# Editing a minibinder against a YciI family protein

The target is a YciI family protein from Amycolatopsis, or possibly one domain of it.

Target sequence: MWYLTIQRWTGDRQKALSELVEDHLAWMAEQLRAGNVLLAGPSADMELGIVVFRAENQAEADELCRADPFVAAGYREFDLIAWDVHQLFGVNASRLPPRTGNSTGPGS

Starting minibinder: SDDDYDDVEFDSMSLIMYYEDLNGNRGTIARAYDADGDKYTIVLYEDSDGDVILTLRNKNTKTELNISPELEDELVSRIRELVRQDSDPYPFF

Computed backbone of the complex, before any changes:
Amino acid sequence: MWYLTIQRWTGDRQKALSELVEDHLAWMAEQLRAGNVLLAGPSADMELGIVVFRAENQAEADELCRADPFVAAGYREFDLIAWDVHQLFGVNASRLPPRTGNSTGPGS
Amino acid sequence: SDDDYDDVEFDSMSLIMYYEDLNGNRGTIARAYDADGDKYTIVLYEDSDGDVILTLRNKNTKTELNISPELEDELVSRIRELVRQDSDPYPFF
């Protein structure tokens, strides 16, 4: 199942970053290595952290979010939404022109 | 206090993260080491009006340093140069 989490600062951001940013990045890197993260990034105003990830169930998804060092230390809170994704666009949205050189796609 | 500025000189400094929002606010986080091998995290926030907040933390002692305005200006300049030289300006957050 896919999950959407929206994370927001509830504590001192400067302090949280100075104390825990490398721990937070290590937590995110673990999720990336596990292949659980589809999309991640801040909102355009940098006030929110937004992650789309997979988990087996709501309890596992919640546990993953609470393991974020920023959340565990009380600097961030999160919302968690189970997301039934019906449409995914981009990679098959249009046919790309052939590249110069070797095109190996049969029947393209 | 203004009488007890911490003094530090860094042997190396590298970026952890840089971002710029649509309003022109910028955040930069850097890792630095001194000659004794102590590790530091530097968090620089610059708002769109040009106001700066810099936090310098010694990771080994778990303390925030009280730095002079002169050292702050030096660190801001050094961090801005690191950002200018970086080929990957938008790592994920």

All structures here are computer models, so every effect on binding is a prediction rather than a measurement.

## Y19→H + V43→T

What happens with more polar residues on the binder's first and third strands? The variant is predicted to bind much more weakly, so the starting sequence remains the working design.

Binder Y19 rests on target M46, while V43 nestles among target Q14, L17 and S18, its backbone hydrogen-bonded to Q14. The variant has no reliable placement on the target. Burying polar atoms at either spot could be costly, but the paired edits hide which matters.

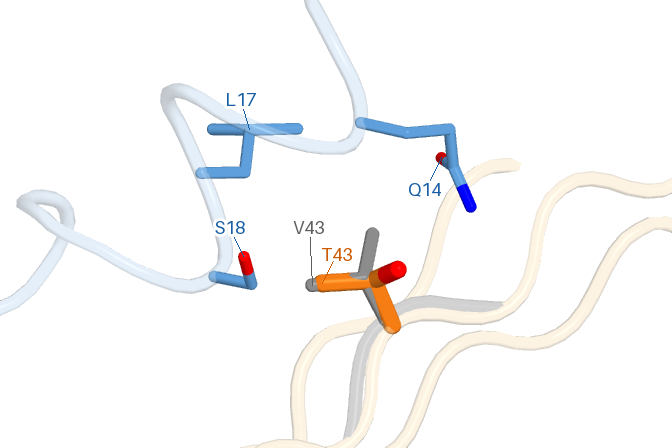
V43→T near target Q14, L17 and S18, with the variant laid onto the earlier pose, the old side chain gray, the new one orange and target residues blue. Each close-up shows one of several predicted models, with close polar atoms joined by dashes; only those that persist from model to model count as bonds in the text.

## M17→R + K39→P

How do arginine on the first strand and proline on the third fare? Predicted binding is far weaker, and both are dropped.

Binder M17 lies against target L25, and K39 forms a salt bridge with target E22. With the edits, the model cannot settle on a complex. Arginine brings charge to a greasy contact, while proline removes a charge and tends to disrupt strands. Either could be responsible.

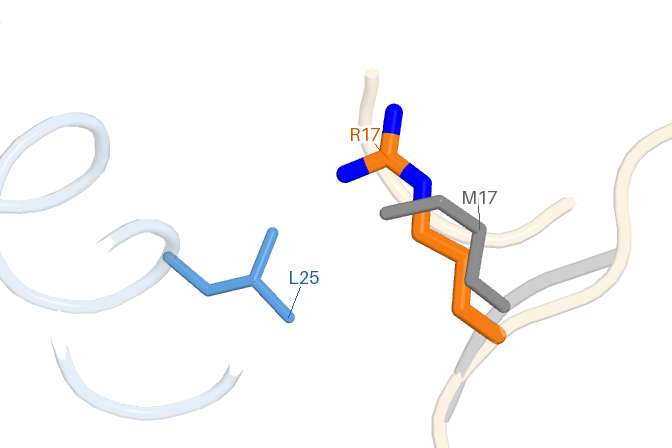
M17→R beside target L25.

## D21→M + I29→F

What about larger, nonpolar side chains on the first two strands? This pair is expected to bind much more weakly and is set aside.

Binder D21 touches target D45 in a loop, and I29 meets target L17 and V21 on a helix. No trustworthy binding arrangement emerges for the variant. A rigid ring may crowd the helix, though the methionine could equally be at fault.

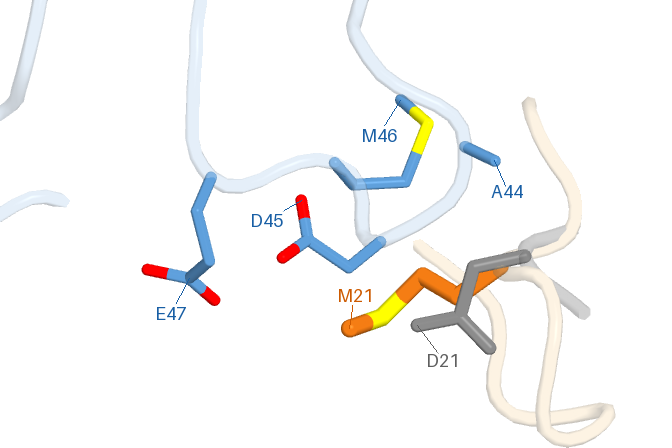
D21→M near target A44, D45, M46 and E47, with the variant laid onto the earlier pose.

## R31→Q + V43→L

Does binding change with glutamine on the second strand and leucine on the third? The prediction is much weaker binding, and the working design stands.

Binder R31 pairs with the negative charge of target E22, which neutral glutamine cannot match. Leucine reaches farther than valine into the space by target Q14, L17 and S18. The variant's position is uncertain, so crowding and lost charge are both only possibilities.

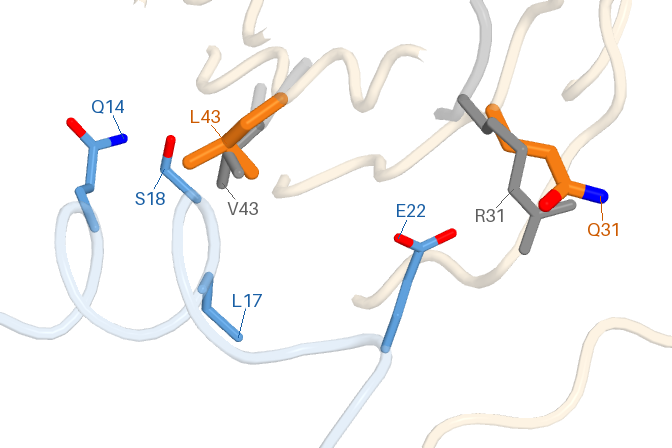
V43→L + R31→Q with target Q14, L17, S18 and E22.

## I29→M

What does methionine do on the second strand? Predicted binding stays about the same, and isoleucine is retained.

Binder M29 covers target L17 and V21 just as I29 does, suggesting that a flexible nonpolar chain serves this patch about as well as a branched one. Elsewhere, binder F93 loses touch with target L17 at no evident cost.

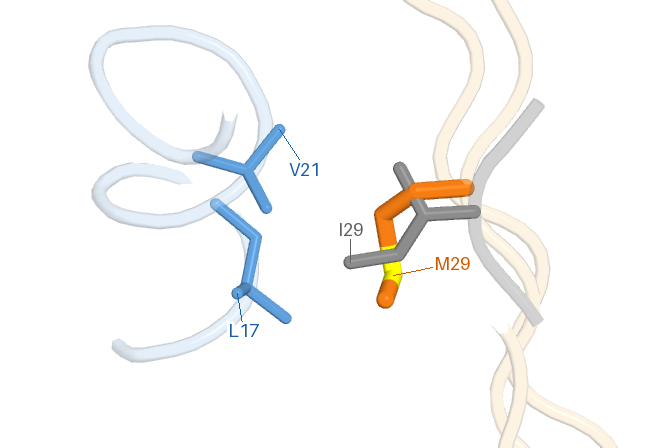
I29→M against target L17 and V21.

## F92→I

And isoleucine in the binder's tail? The variant is predicted to bind about as tightly as before and is not adopted.

Binder F92 leans on target M28 and L32, whereas the smaller I92 only grazes target L25 and M28. Binder F93 again leaves target L17. These tail contacts appear to contribute little.

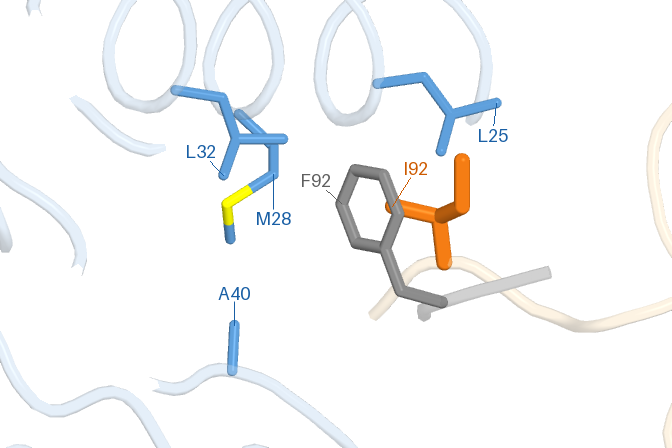
F92→I near target L25, M28, L32 and A40.

## L54→F

How does an aromatic ring on the fourth strand fare? This design is predicted to bind more weakly, so leucine stays.

Either residue at binder position 54 only brushes target Q14. Around it, binder T55 gains a contact with target S18, T41 loses one, and F93 parts from target L17. The ring may disturb the binder's sheet, but the contacts offer no clear explanation.

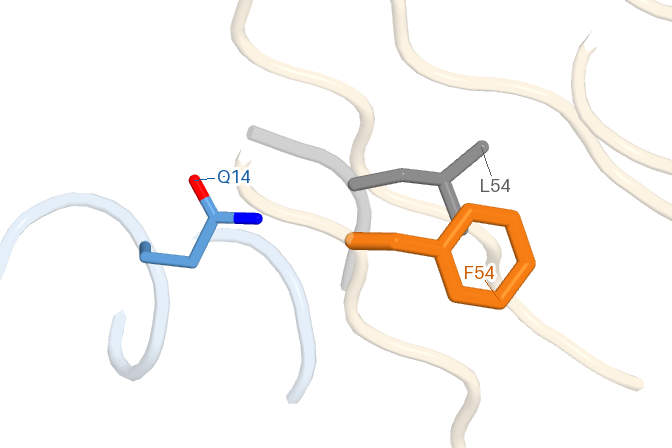
L54→F near target Q14.

## R31→H + T41→F

What follows from putting rings on the second and third strands? Modeled binding becomes far weaker, and neither edit is kept.

Binder R31 has its salt bridge to target E22, and T41 sits against target S18. The variant finds no dependable fit. Histidine is shorter than arginine and mostly uncharged, and phenylalanine may be too bulky so near the target helix. Their effects cannot be separated.

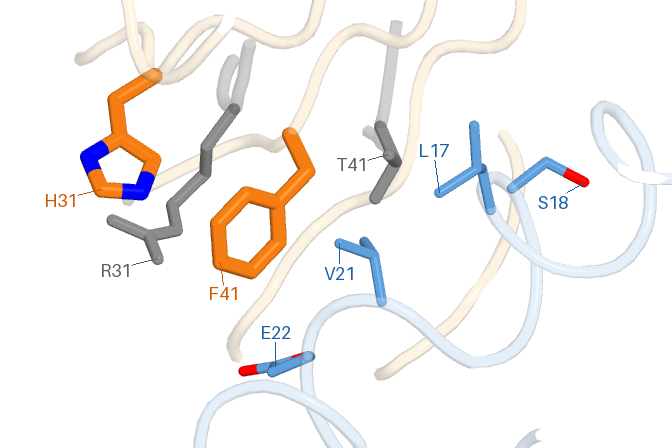
T41→F + R31→H with target L17, S18, V21 and E22.

## L71→R + S77→D

What do two charged residues do in the binder's helix? The variant is predicted to bind more tightly and becomes the working design.

Neither position holds a lasting contact with the target, before or after, and binder F93 loses its contact with target L17. The contacts therefore do not explain the gain. An effect on the binder's own fold or overall charge distribution is conceivable.

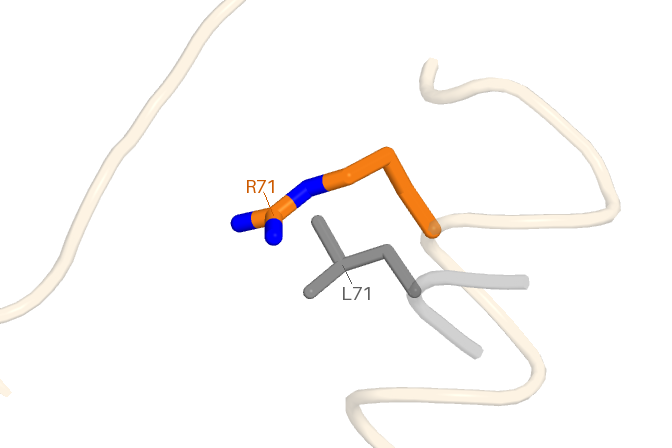
L71→R, with no target residue close enough to draw.

## L22→T + T41→I

What if threonine enters a binder loop and leaves the third strand? Tighter binding is predicted, and both edits join the working design.

Binder T22 sits against target A44 as leucine did, and shows the backbone-to-backbone hydrogen bond also seen in the starting design. I41 keeps threonine's contact with target S18 and extends to E22. The binder shifts, and its I16 leaves target E22. Isoleucine suits strands and may cover the helix better, but the credit belongs to the pair.

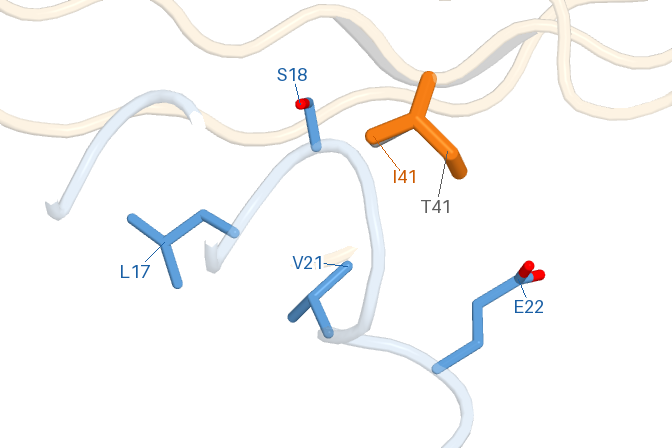
T41→I facing target L17, S18, V21 and E22.

## R31→I + F93→D

How do isoleucine on the second strand and aspartate at the tail's end perform? Together they are predicted to bind more weakly, so neither goes forward.

Binder R31's salt bridge to target E22 gives way to a faint touch from isoleucine. F93, by now resting on target P42, becomes an aspartate with no persistent contact. The binder moves, and its I41 also loses target E22. These losses may add up, though no single one is shown to be decisive.

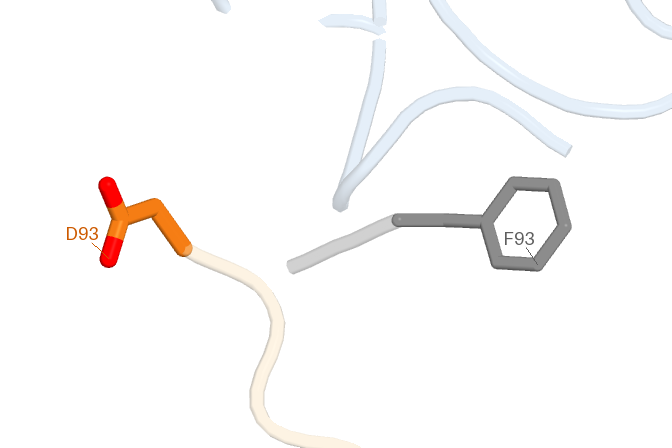
F93→D, with the old binder laid onto the new pose and no target residue close enough to draw.

## G27→L

What does leucine do in place of a glycine on the second strand? The design is predicted to bind more tightly, and L27 is carried forward.

Binder G27 has no side chain and no regular contact with the target. Leucine reaches both target L17 on the helix and M46 in the loop. The binder repositions, and its Y19 gains a contact with target P42. This edit comes alone, so the gain is its own, most likely from filling space between two nonpolar side chains.

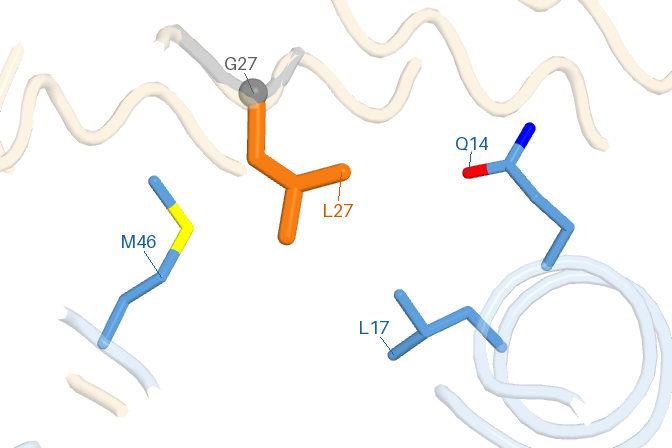
G27→L with target Q14, L17 and M46, the old binder laid onto the new pose.

## V43→E

What is the effect of glutamate on the third strand? Predicted binding weakens sharply, and valine stays.

Binder V43 fits among target Q14, L17 and S18, with its backbone bonded to Q14. With E43, the model gives no convincing complex. A long, charged side chain probably suits this snug site poorly. The threonine and leucine variants also fared badly, consistent with a need for something small and nonpolar, although each carried a second edit.

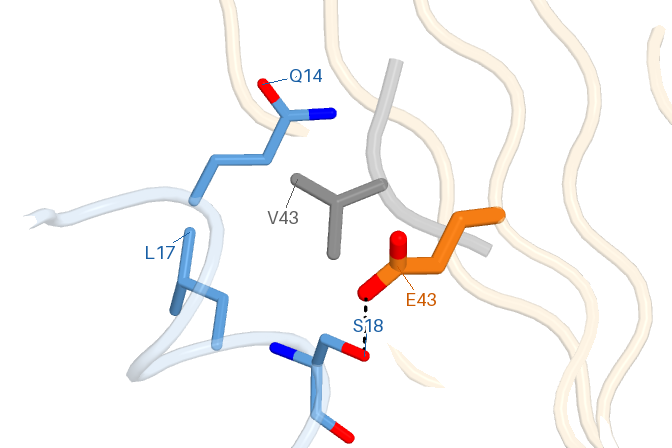
V43→E beside target Q14, L17 and S18.

## I41→V + R57→P

How about valine on the third strand with proline on the fourth? The pair is expected to bind far more weakly and is discarded.

Both new residues still touch target S18, but binder V41 loses target E22 and P57 loses arginine's contact with target E19. Binder I16 regains target E22, and K59 gains a hydrogen bond to the backbone of target S18, yet these do not compensate. Reduced coverage of the helix, or a strand distorted by proline, could explain the drop.

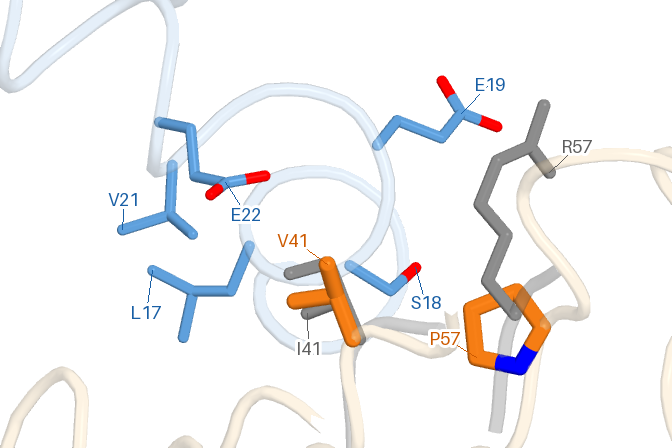
I41→V + R57→P along target L17, S18, E19, V21 and E22.

## K39→Y

What happens when tyrosine replaces a lysine on the third strand? Predicted binding is essentially unchanged, and the working design keeps lysine.

Binder K39's salt bridge with target E22 disappears, and tyrosine only skims that residue. The bridge seems dispensable, perhaps because binder R31 still pairs with the same glutamate. This hints that the earlier K39→P variant suffered from the proline or from M17→R, more than from losing lysine's charge.

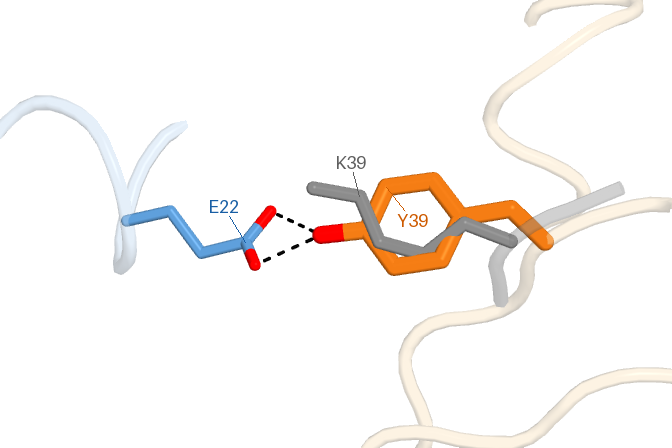
K39→Y near target E22.

## R31→K + I53→T

Do lysine on the second strand and threonine on the fourth make a difference? The variant is predicted to bind about equally well and is not taken up.

Binder K31 stays positive but makes only glancing contact with target E22, losing the salt bridge. T53 preserves isoleucine's side-on contact and backbone hydrogen bond with target Q14. Unless the edits offset each other, R31's bridge is also expendable, so its loss alone is unlikely to explain the earlier setbacks at that position.

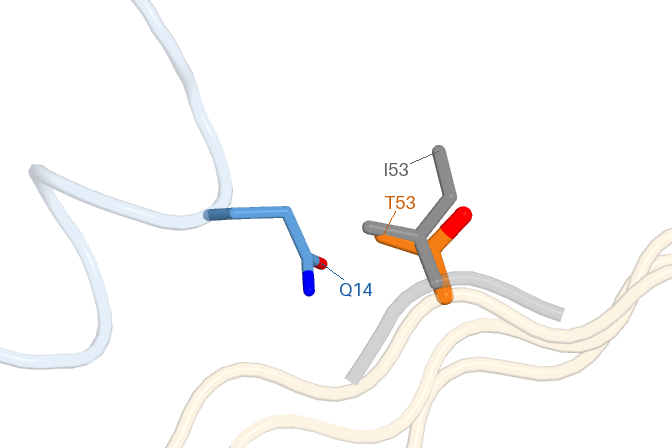
I53→T beside target Q14.

## N25→R + L54→F

What comes of arginine on the second strand together with phenylalanine on the fourth? Modeled binding holds roughly level, leaving the working design as it is.

Binder N25 hardly reaches target M46, whereas R25 hydrogen-bonds to the backbone of target D45 and forms a salt bridge with target E47. However, binder T22 loses its backbone bond to target A44, and L27 loses target M46. F54, like leucine, scarcely meets target Q14. The gains and losses may cancel, and since L54→F alone weakened predicted binding in an earlier design, arginine's own effect remains unknown.

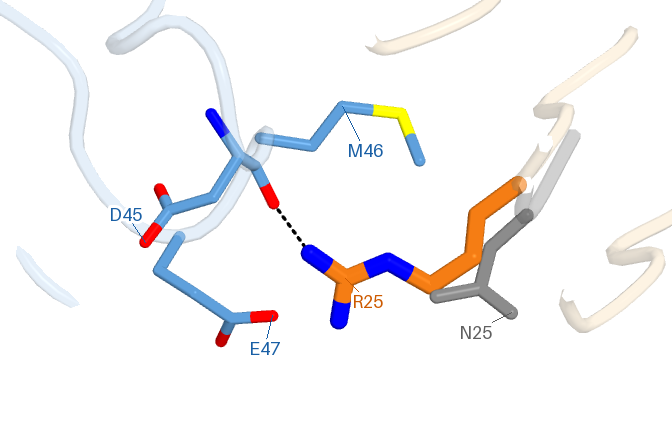
N25→R near target D45, M46 and E47.

## The resulting design

The best design overall carries L22→T + G27→L + T41→I + L71→R + S77→D. It is predicted to bind far more tightly than the starting minibinder, with a confidently modeled interface.

Final sequence: SDDDYDDVEFDSMSLIMYYEDTNGNRLTIARAYDADGDKYIIVLYEDSDGDVILTLRNKNTKTELNISPEREDELVDRIRELVRQDSDPYPFF

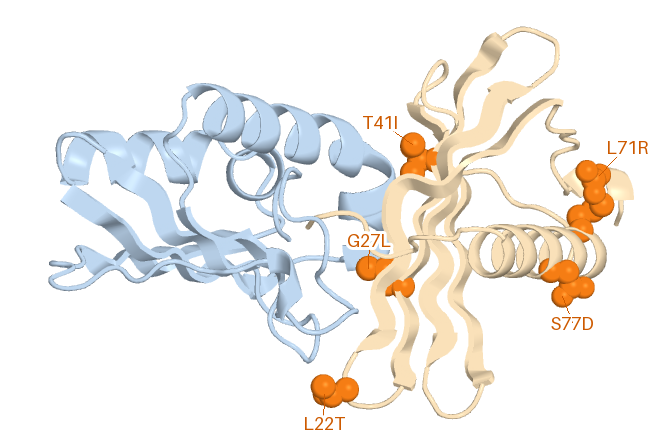
The whole final complex, with the target pale blue, the binder pale orange and side chains that differ from the start as orange spheres.

## What this target wants from a binder

The predictions favor a sheet that covers the target's helical surface from Q14 to E22 and reaches the stretch from P42 to M46. Nonpolar binder side chains fill the center: small valine at 43 against target Q14, L17 and S18, leucine at 27 spanning target L17 and M46, and isoleucine or methionine at 29 over target L17 and V21. Isoleucine at 41 is also favored, though it arrived with another edit.

Polar contacts surround this center. Target Q14 bonds to binder T55 and to the backbone at binder positions 43 and 53, while binder R57 and K59 engage target E19. Binder Y19, D21 and T22 line the target loop. Binder R31 and K39 both pair with target E22, and either bridge appears expendable while the other residue remains.

The clearest thing to avoid is a charge like glutamate at binder position 43. Prolines in the contacting strands and aromatic rings at 29 or 41 also deserve caution, although that evidence comes only from paired edits.